A tryptophan in a loop was the most distinctive residue of this site on a TlpA family protein disulfide reductase from Flavobacteriaceae. The site also included other aromatic and polar loop residues, along with helical surfaces bearing leucines and lysines.

Target sequence: MKLKILIFLLFSLQLNNLFSQEKNTESNEQLNDKYKMLEKEKKELRKQIDGSVLEELNFEDINGKKHSLESLRGKIVVLNFWFIQCKPCIEEFPDLNELKTKFKGKPVEFFAVAWNDKNSLTKFLKTTKLEFTVVSDRTLNKKFAIPYYPYNVIIDKNGKVEYVNDVLSLNIINKIERKINKLL

The starting design was a three-helix minibinder of 63 residues: MSEPDKLANLFEELISEIDDEKAQEFLAFLYEHIEKELDQGKITLEEAKSQLRQVFEQALKMQ

In silico complex, binder last:
């Protein structure tokens, strides 16, 4: 009786190990196929959104202020997509702060949109300087089909969307500055 | 803490170890899919965490 139980337990452990290894192998191929499908889908969605006029935009910043397409009409809107753990995002903050300073007094709004919750962002920003208006939101990244981070979207005074990032953008801050100047 | 929040905390831990842009994109895309399936009740939190760790291991190989 005890020996049969031990043999059953050892056999069950061996099956779990084999099942886990076999599942991981199939999962890796399936994960890569899903990634390629999602990348293609998001790219096609961005092609449809780029140059189009938004019908709706609504979000709340971490200070509790609500923003809408109507309230932002007549202003150029810069959306910077980031998250707390994104080292390249954080390294850009001094340049983003300088960019905002260059447009002080102009009809331009600068938002930094992160999926992190409000409390995490508030804590993080106590020791990290970012002059953009911070937004805690998990829906805008999907709405704009954001493919990687950091990523930027510009919305003109009439609600027209302009993606400024491309696959090989080496100087995105200067691209944003030039685009804002063109749209002013 | 909700199950989506627990998965988000794991994601935030794992993505902090990835510096390569394409590797971050890979991990973030598949995290979004896994979170959606968790929210839809198609997988459990334990299954979502296991899948996210597998995606993370693949992302490390891309660096």
């Amino acid at each position: 009786m005890k020996l049969k139980i031990l043999i059953f337990l050892l056999f069950s452990l061996q099956l779990n190990n084999l099942f886990s290894q076999e599942k991981n192998t199939e999962s890796n191929e399936q994960l890569n196929d899903k990634y390629k499908m999602l990348e293609k889908e998001k790219k096609e969605l961005r092609k449809q959104i780029d140059g189009s006029v938004l019908e709706e935009l609504n979000f709340e910043d971490i200070n509790g202020k609500k923003h809408s397409l109507e309230s932002l009409r007549g202003k150029i809107v810069v959306l910077n997509f980031w998250f707390i753990q994104c080292k390249p995002c954080i390294e850009e903050f001094p340049d983003l702060n300088e960019l905002k300073t260059k447009f002080k007094g102009k009809p331009v709004e600068f938002f930094a949109v992160a999926w992190n919750d409000k409390n995490s962002l508030t804590k993080f920003l106590k020791t990290t300087k970012l002059e953009f208006t911070v937004v805690s939101d998990r829906t805008l990244n999907k709405k704009f089909a954001i493919p990687y981070y950091p990523y930027n979207v510009i919305i003109d005074k009439n609600g027209k969307v302009e993606y400024v990032n491309d696959v090989l953008s080496l100087n995105i801050i200067n691209k944003i500055e030039r685009k804002i100047n063109k749209l002013l | 803490m909700s199950e989506p929040d627990k998965l988000a905390n794991l994601f935030e831990e794992l993505i902090s170890e990835i510096d390569d842009e394409k590797a971050q994109e890979f991990l973030a895309f598949l995290y979004e899919h896994i979170e959606k399936e968790l929210d839809q009740g198609k997988i459990t939190l334990e299954e979502a965490k296991s899948q996210l760790r597998q995606v993370f291991e693949q992302a490390l190989k891309m660096q």

All structures and effects on binding were a prediction model's estimates, presumably reasonable but never measured. Each candidate was built on the best design so far, called the baseline, and compared with it.

A8F changed a helix 1 alanine that only grazed target R138. The candidate ranked far better and became the baseline. F8 lay against target W115 and R138, and binder I15 traded target Q85 for W115. The ring probably filled space that a methyl group had left open, covering both the indole and the arginine side chain.

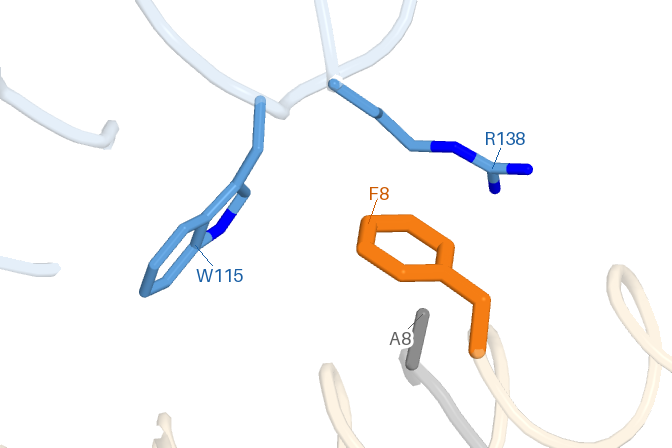
A8F beside target W115 and R138, with the old side chain in gray, the new one in orange and target residues in blue. Dashes in these pictures mark polar contacts in a single prediction; the description keeps to bonds found in a majority of the models.

D19E/E25N altered a loop aspartate that brushed target K87 and a helix 2 glutamate at the fringe of target Y35 and P147. Predicted binding improved greatly, and both substitutions were kept. E19 had no lasting partner, while N25 rested on target Y148 and hydrogen-bonded to the backbone of Y149. Binder S16 also gained a hydrogen bond to target Q85. A short, neutral amide plausibly suited the target backbone better than an acid, although neither substitution was tested alone.

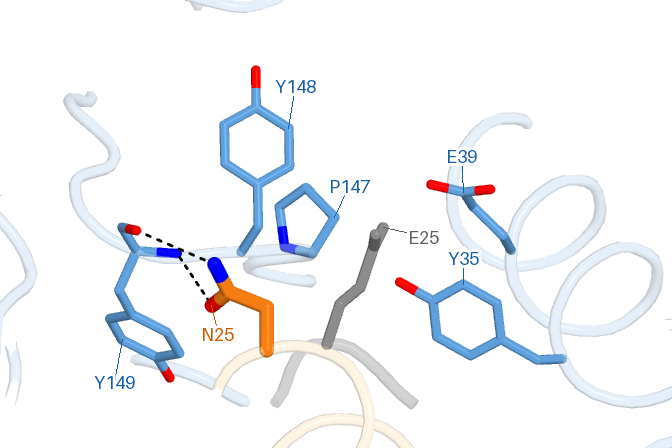
E25N among target Y35, E39, P147, Y148 and Y149.

H33F replaced a helix 2 histidine that leaned on target L38. The ranking hardly moved, so H33 stayed. The phenylalanine reached target K34 as well as L38, but the more hydrophobic ring apparently added little.

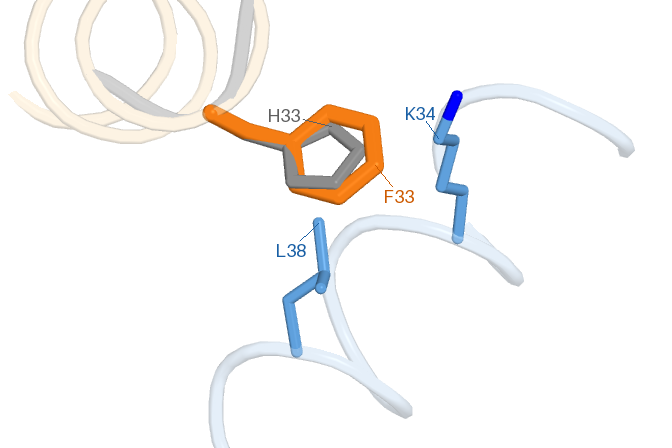
H33F near target K34 and L38, with the old binder overlaid on the new pose.

In helix 3, Q54L changed a glutamine that skimmed target N24, T25 and L31. Predicted binding was essentially unchanged, and the baseline stood. Leucine made only a glancing contact with target L31, probably too little to bury it usefully.

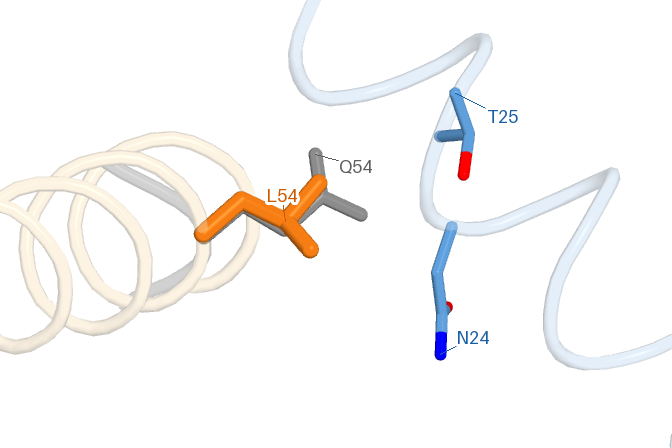
Q54L beside target N24 and T25.

D5Y/Q24W replaced a helix 1 aspartate salt-bridged to target R138, and a helix 2 glutamine that lay on target F83 and hydrogen-bonded to the Q85 backbone. The modelled interface deteriorated sharply, and the pair was dropped. Y5 scarcely reached target D117 and R138. W24 spread over target Q85, C86, K87 and P88 without the backbone bond, and binder S16 lost its own bond to Q85. Aromatic bulk seemingly could not repay the lost polar interactions, though either substitution could have been responsible.

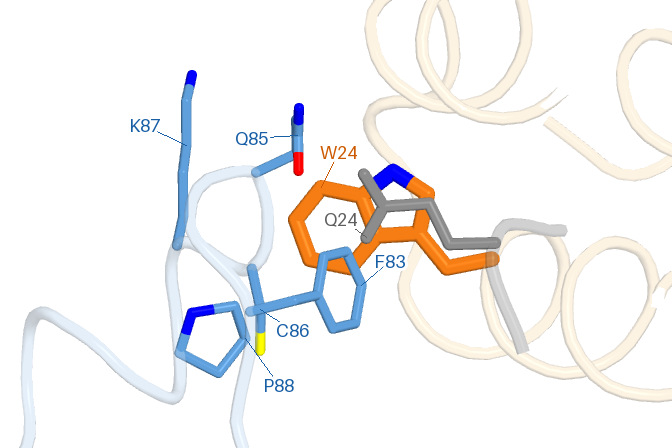
Q24W with target F83, Q85, C86, K87 and P88.

E37D shortened a helix 2 glutamate that had no stable contact with the target. It ranked about level and was not kept. The aspartate found no partner either, as might be expected of a conservative change outside the interface.

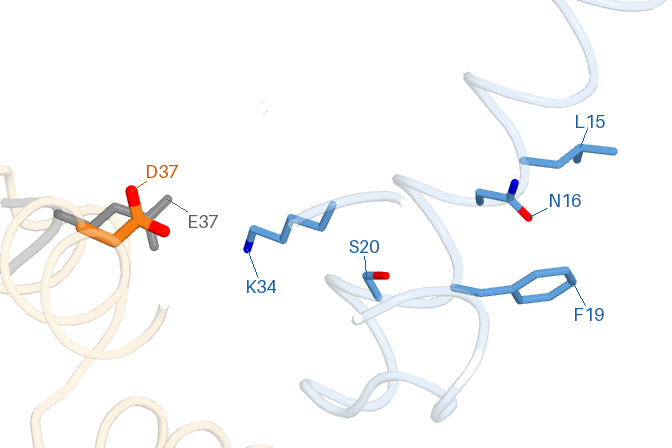
E37D with target L15, N16, F19, S20 and K34.

S16N/F26T changed the helix 1 serine bonded to target Q85 and a helix 2 phenylalanine set against target Y35. By the model, this candidate was far less likely to bind, and it was discarded. Both new residues kept those partners, but the binder shifted on the target. A small, β-branched threonine may have supported the helix against Y35 less well than a ring did, although its effect could not be separated from that of S16N.

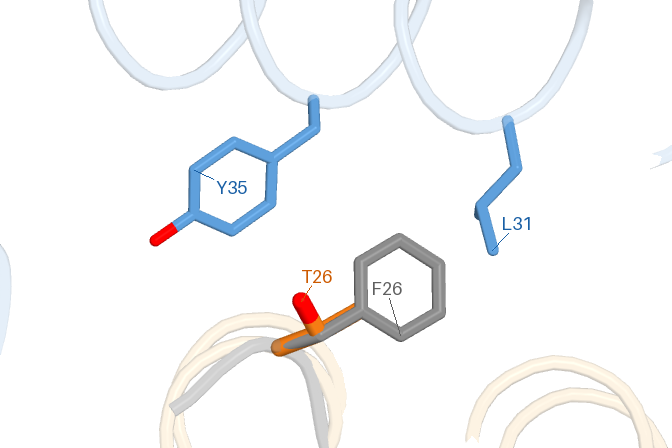
F26T near target L31 and Y35, with the old binder overlaid on the new pose.

Q40N trimmed a helix 2 glutamine that lacked a consistent target partner. Predicted binding stayed much the same, and Q40 was retained. N40 was likewise unengaged, and a new hydrogen bond from binder Q54 to target S27 brought no evident benefit.

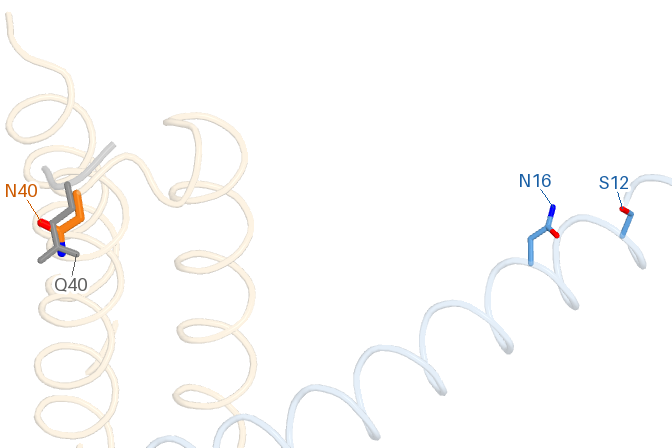
Q40N with target S12 and N16.

Q58V replaced a helix 3 glutamine resting on target N28. The candidate ranked neither higher nor lower, leaving the baseline in place. Valine touched both N28 and L31 of the target, which suggested that a little more hydrophobic contact here counted for little.

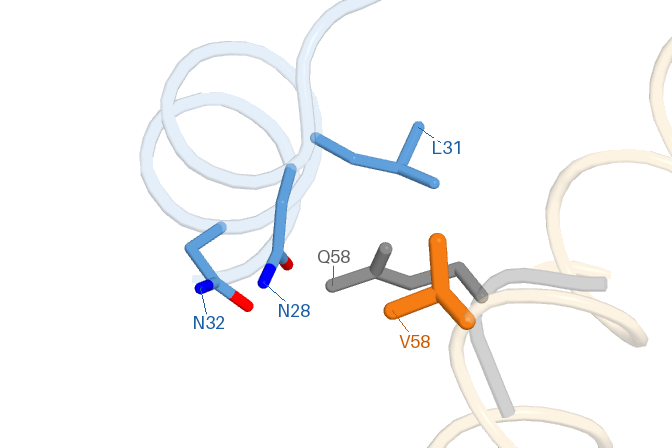
Q58V beside target N28, L31 and N32.

F29M changed a helix 2 phenylalanine nestled among target Y35, L38, E39, K42 and P147. It ranked higher and became the baseline. Methionine touched the same residues, so the contacts alone did not explain the gain. Its flexible chain may have fitted the pocket more comfortably than a rigid ring.

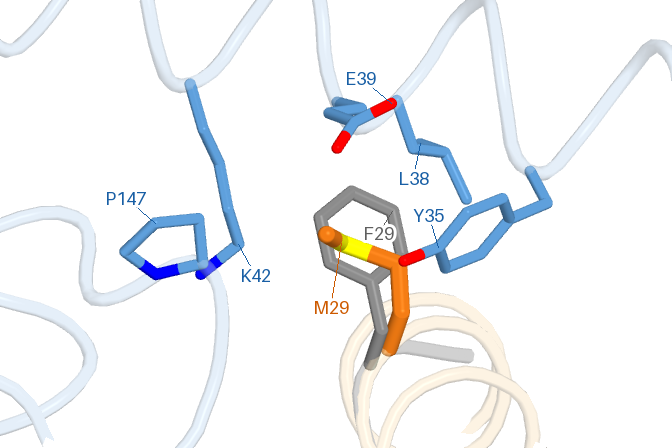
F29M among target Y35, L38, E39, K42 and P147.

E35D shortened a helix 2 glutamate that formed a salt bridge with target K142. The modelled interface was about as good as before, and the substitution was not adopted. D35 preserved the bridge, so charge seemed to matter more than reach.

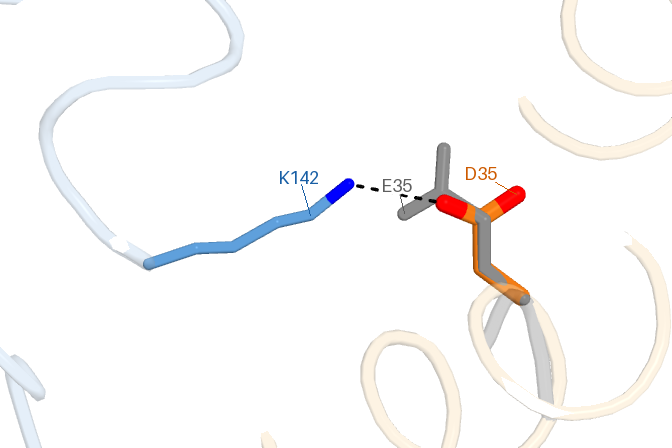
E35D beside target K142.

E32Y/E35Y replaced two helix 2 glutamates, salt-bridged to target K42 and K142 respectively. The pair ranked far worse and was set aside. The binder's new tyrosines still lay against those lysines, but both bridges were gone. Lost charge pairing was the likely cause, with each position's share unknown.

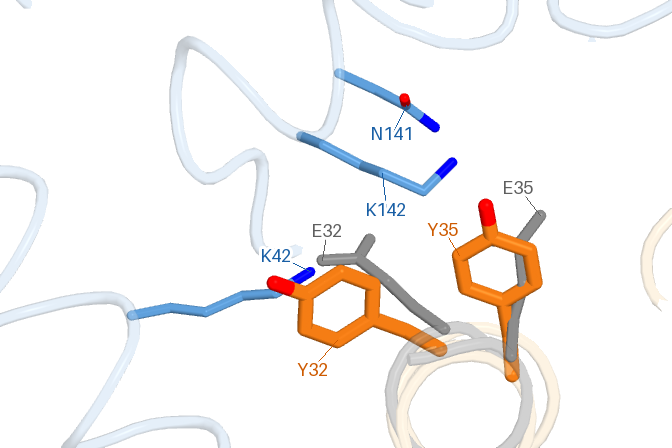
E32Y/E35Y with target K42, N141 and K142.

F26W enlarged the helix 2 ring that by then contacted target L31 and Y35. Predicted binding was effectively unchanged, and F26 remained. Tryptophan kept both contacts and hydrogen-bonded to target N32, while binder E12 lost its bond to target W115. Either aromatic appeared adequate for this surface.

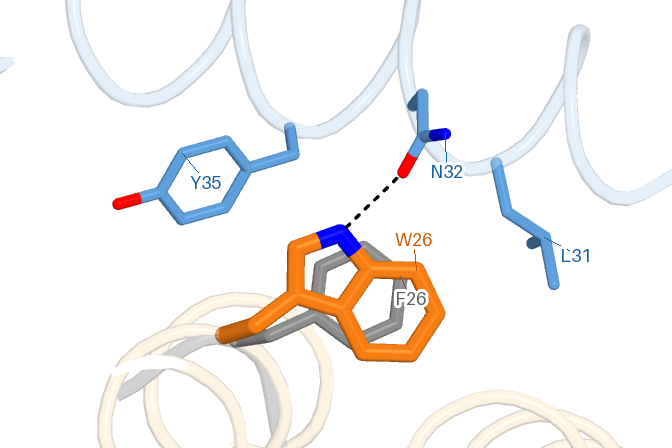
F26W beside target L31, N32 and Y35.

E3D/E12D shortened two helix 1 glutamates: E3 had no regular partner, and E12 hydrogen-bonded to target W115 and N116. The candidate ranked alongside the baseline and did not replace it. D3 stayed free, while D12 bonded to target Q85 instead, perhaps offsetting what was lost.

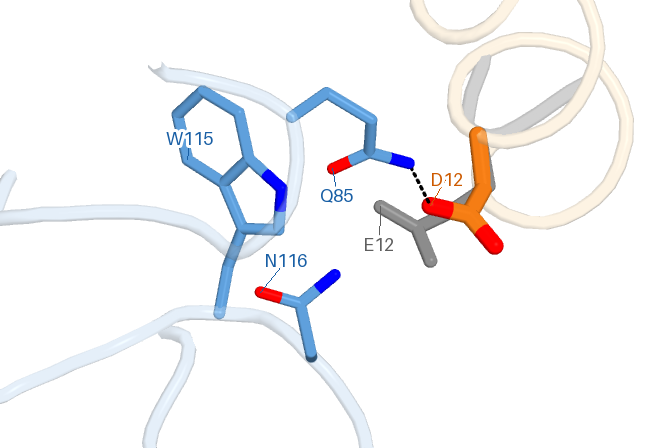
E12D, from the paired substitution, with target Q85, W115 and N116.

E12D was also tried alone, changing the same glutamate bonded to target W115 and N116. By the model it was about as likely to bind as the baseline, which was retained. The aspartate again turned to target Q85, supporting the view that this position accepted either polar arrangement.

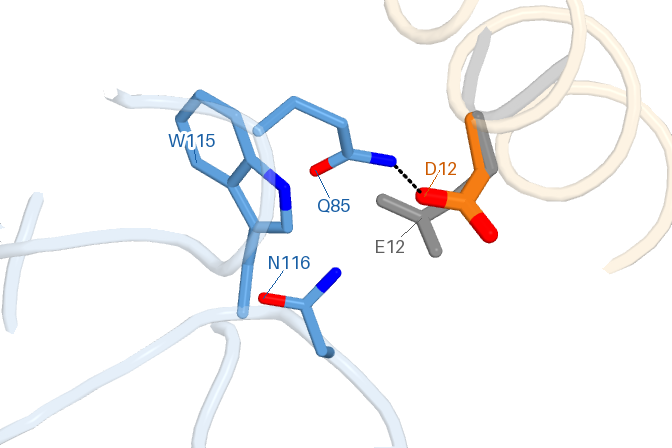
E12D with target Q85, W115 and N116.

Q54N shortened the helix 3 glutamine that lightly brushed target N24, T25, E26 and L31. The ranking held steady, and Q54 stayed. Asparagine formed a hydrogen bond to the backbone of target E26, but such a bond at the rim may have been worth little more than one to water.

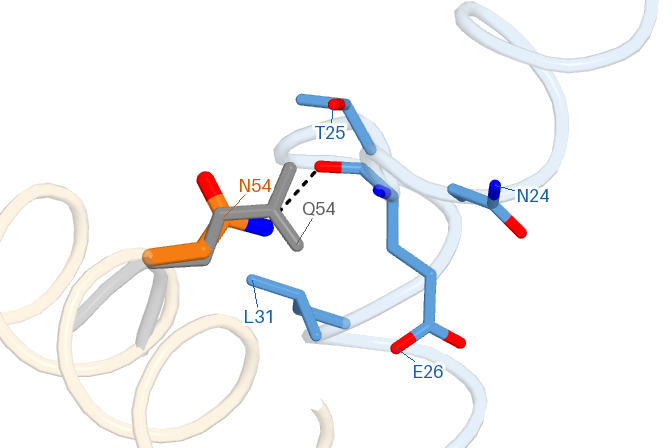
Q54N near target N24, T25, E26 and L31.

F11A replaced a helix 1 phenylalanine lying against target W115. Predicted binding was reduced, so F11 was kept. Alanine made no lasting contact with the target and presumably left part of the tryptophan uncovered.

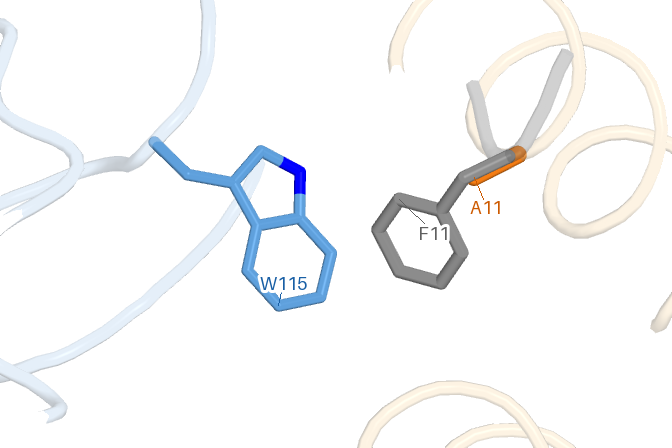
F11A beside target W115.

N25V/M29H changed two helix 2 residues: the asparagine engaged with target Y148 and the Y149 backbone, and the methionine among target Y35, L38, E39, K42 and P147. The candidate ranked lower and was not carried forward. V25 touched target Y35 and Y148 but lost the backbone bond. H29 gave up target L38 while hydrogen-bonding to E39 and the I146 backbone. The cost may have come from losing the amide, from placing a polar ring in the pocket, or from both.

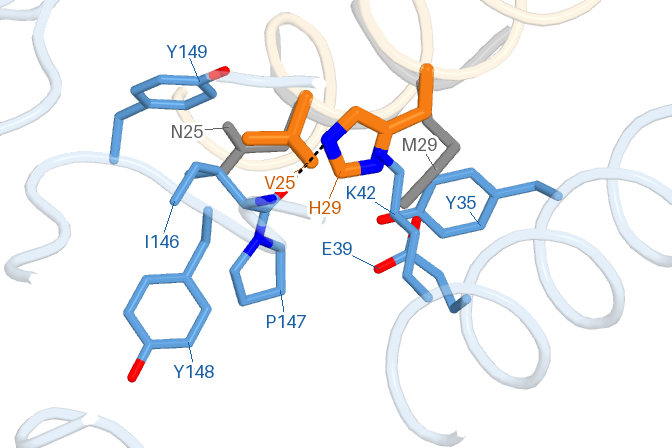
N25V/M29H with target Y35, E39, K42, I146, P147, Y148 and Y149.

The best design overall carried A8F/D19E/E25N/F29M. It ranked far better than the start, and its interface was predicted with confidence.

Final sequence: MSEPDKLFNLFEELISEIEDEKAQNFLAMLYEHIEKELDQGKITLEEAKSQLRQVFEQALKMQ

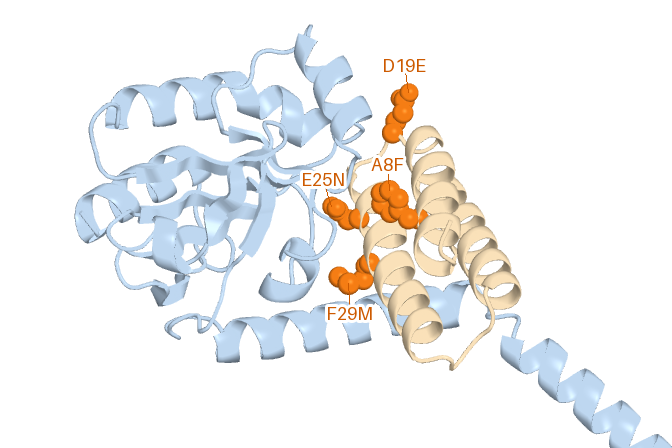
The whole final complex, with the target in pale blue, the binder in pale orange and the side chains that differ from the start as orange spheres.

The predictions favored a binder that covered target W115 with hydrophobic side chains. Phenylalanine outranked alanine at both binder positions 8 and 11, with I15 and A28 completing that patch. Against the target helix carrying Y35, they favored methionine over phenylalanine at binder position 29 and accepted either phenylalanine or tryptophan at 26.

Around these patches, the preferred design placed binder amides Q24 and N25 on the target backbone at Q85 and Y149. It also paired binder acids D5, E32 and E35 with target R138, K42 and K142. Support for these polar positions came from paired substitutions, so their individual weights remained uncertain. The substitutions tried at binder positions 3, 12, 33, 37, 40, 54 and 58 made little difference. The predictions argued against removing the ring at position 11 and, with less certain attribution, against aromatics in place of Q24 or the bridging acids, valine at 25, histidine at 29, and threonine at 26 alongside asparagine at 16.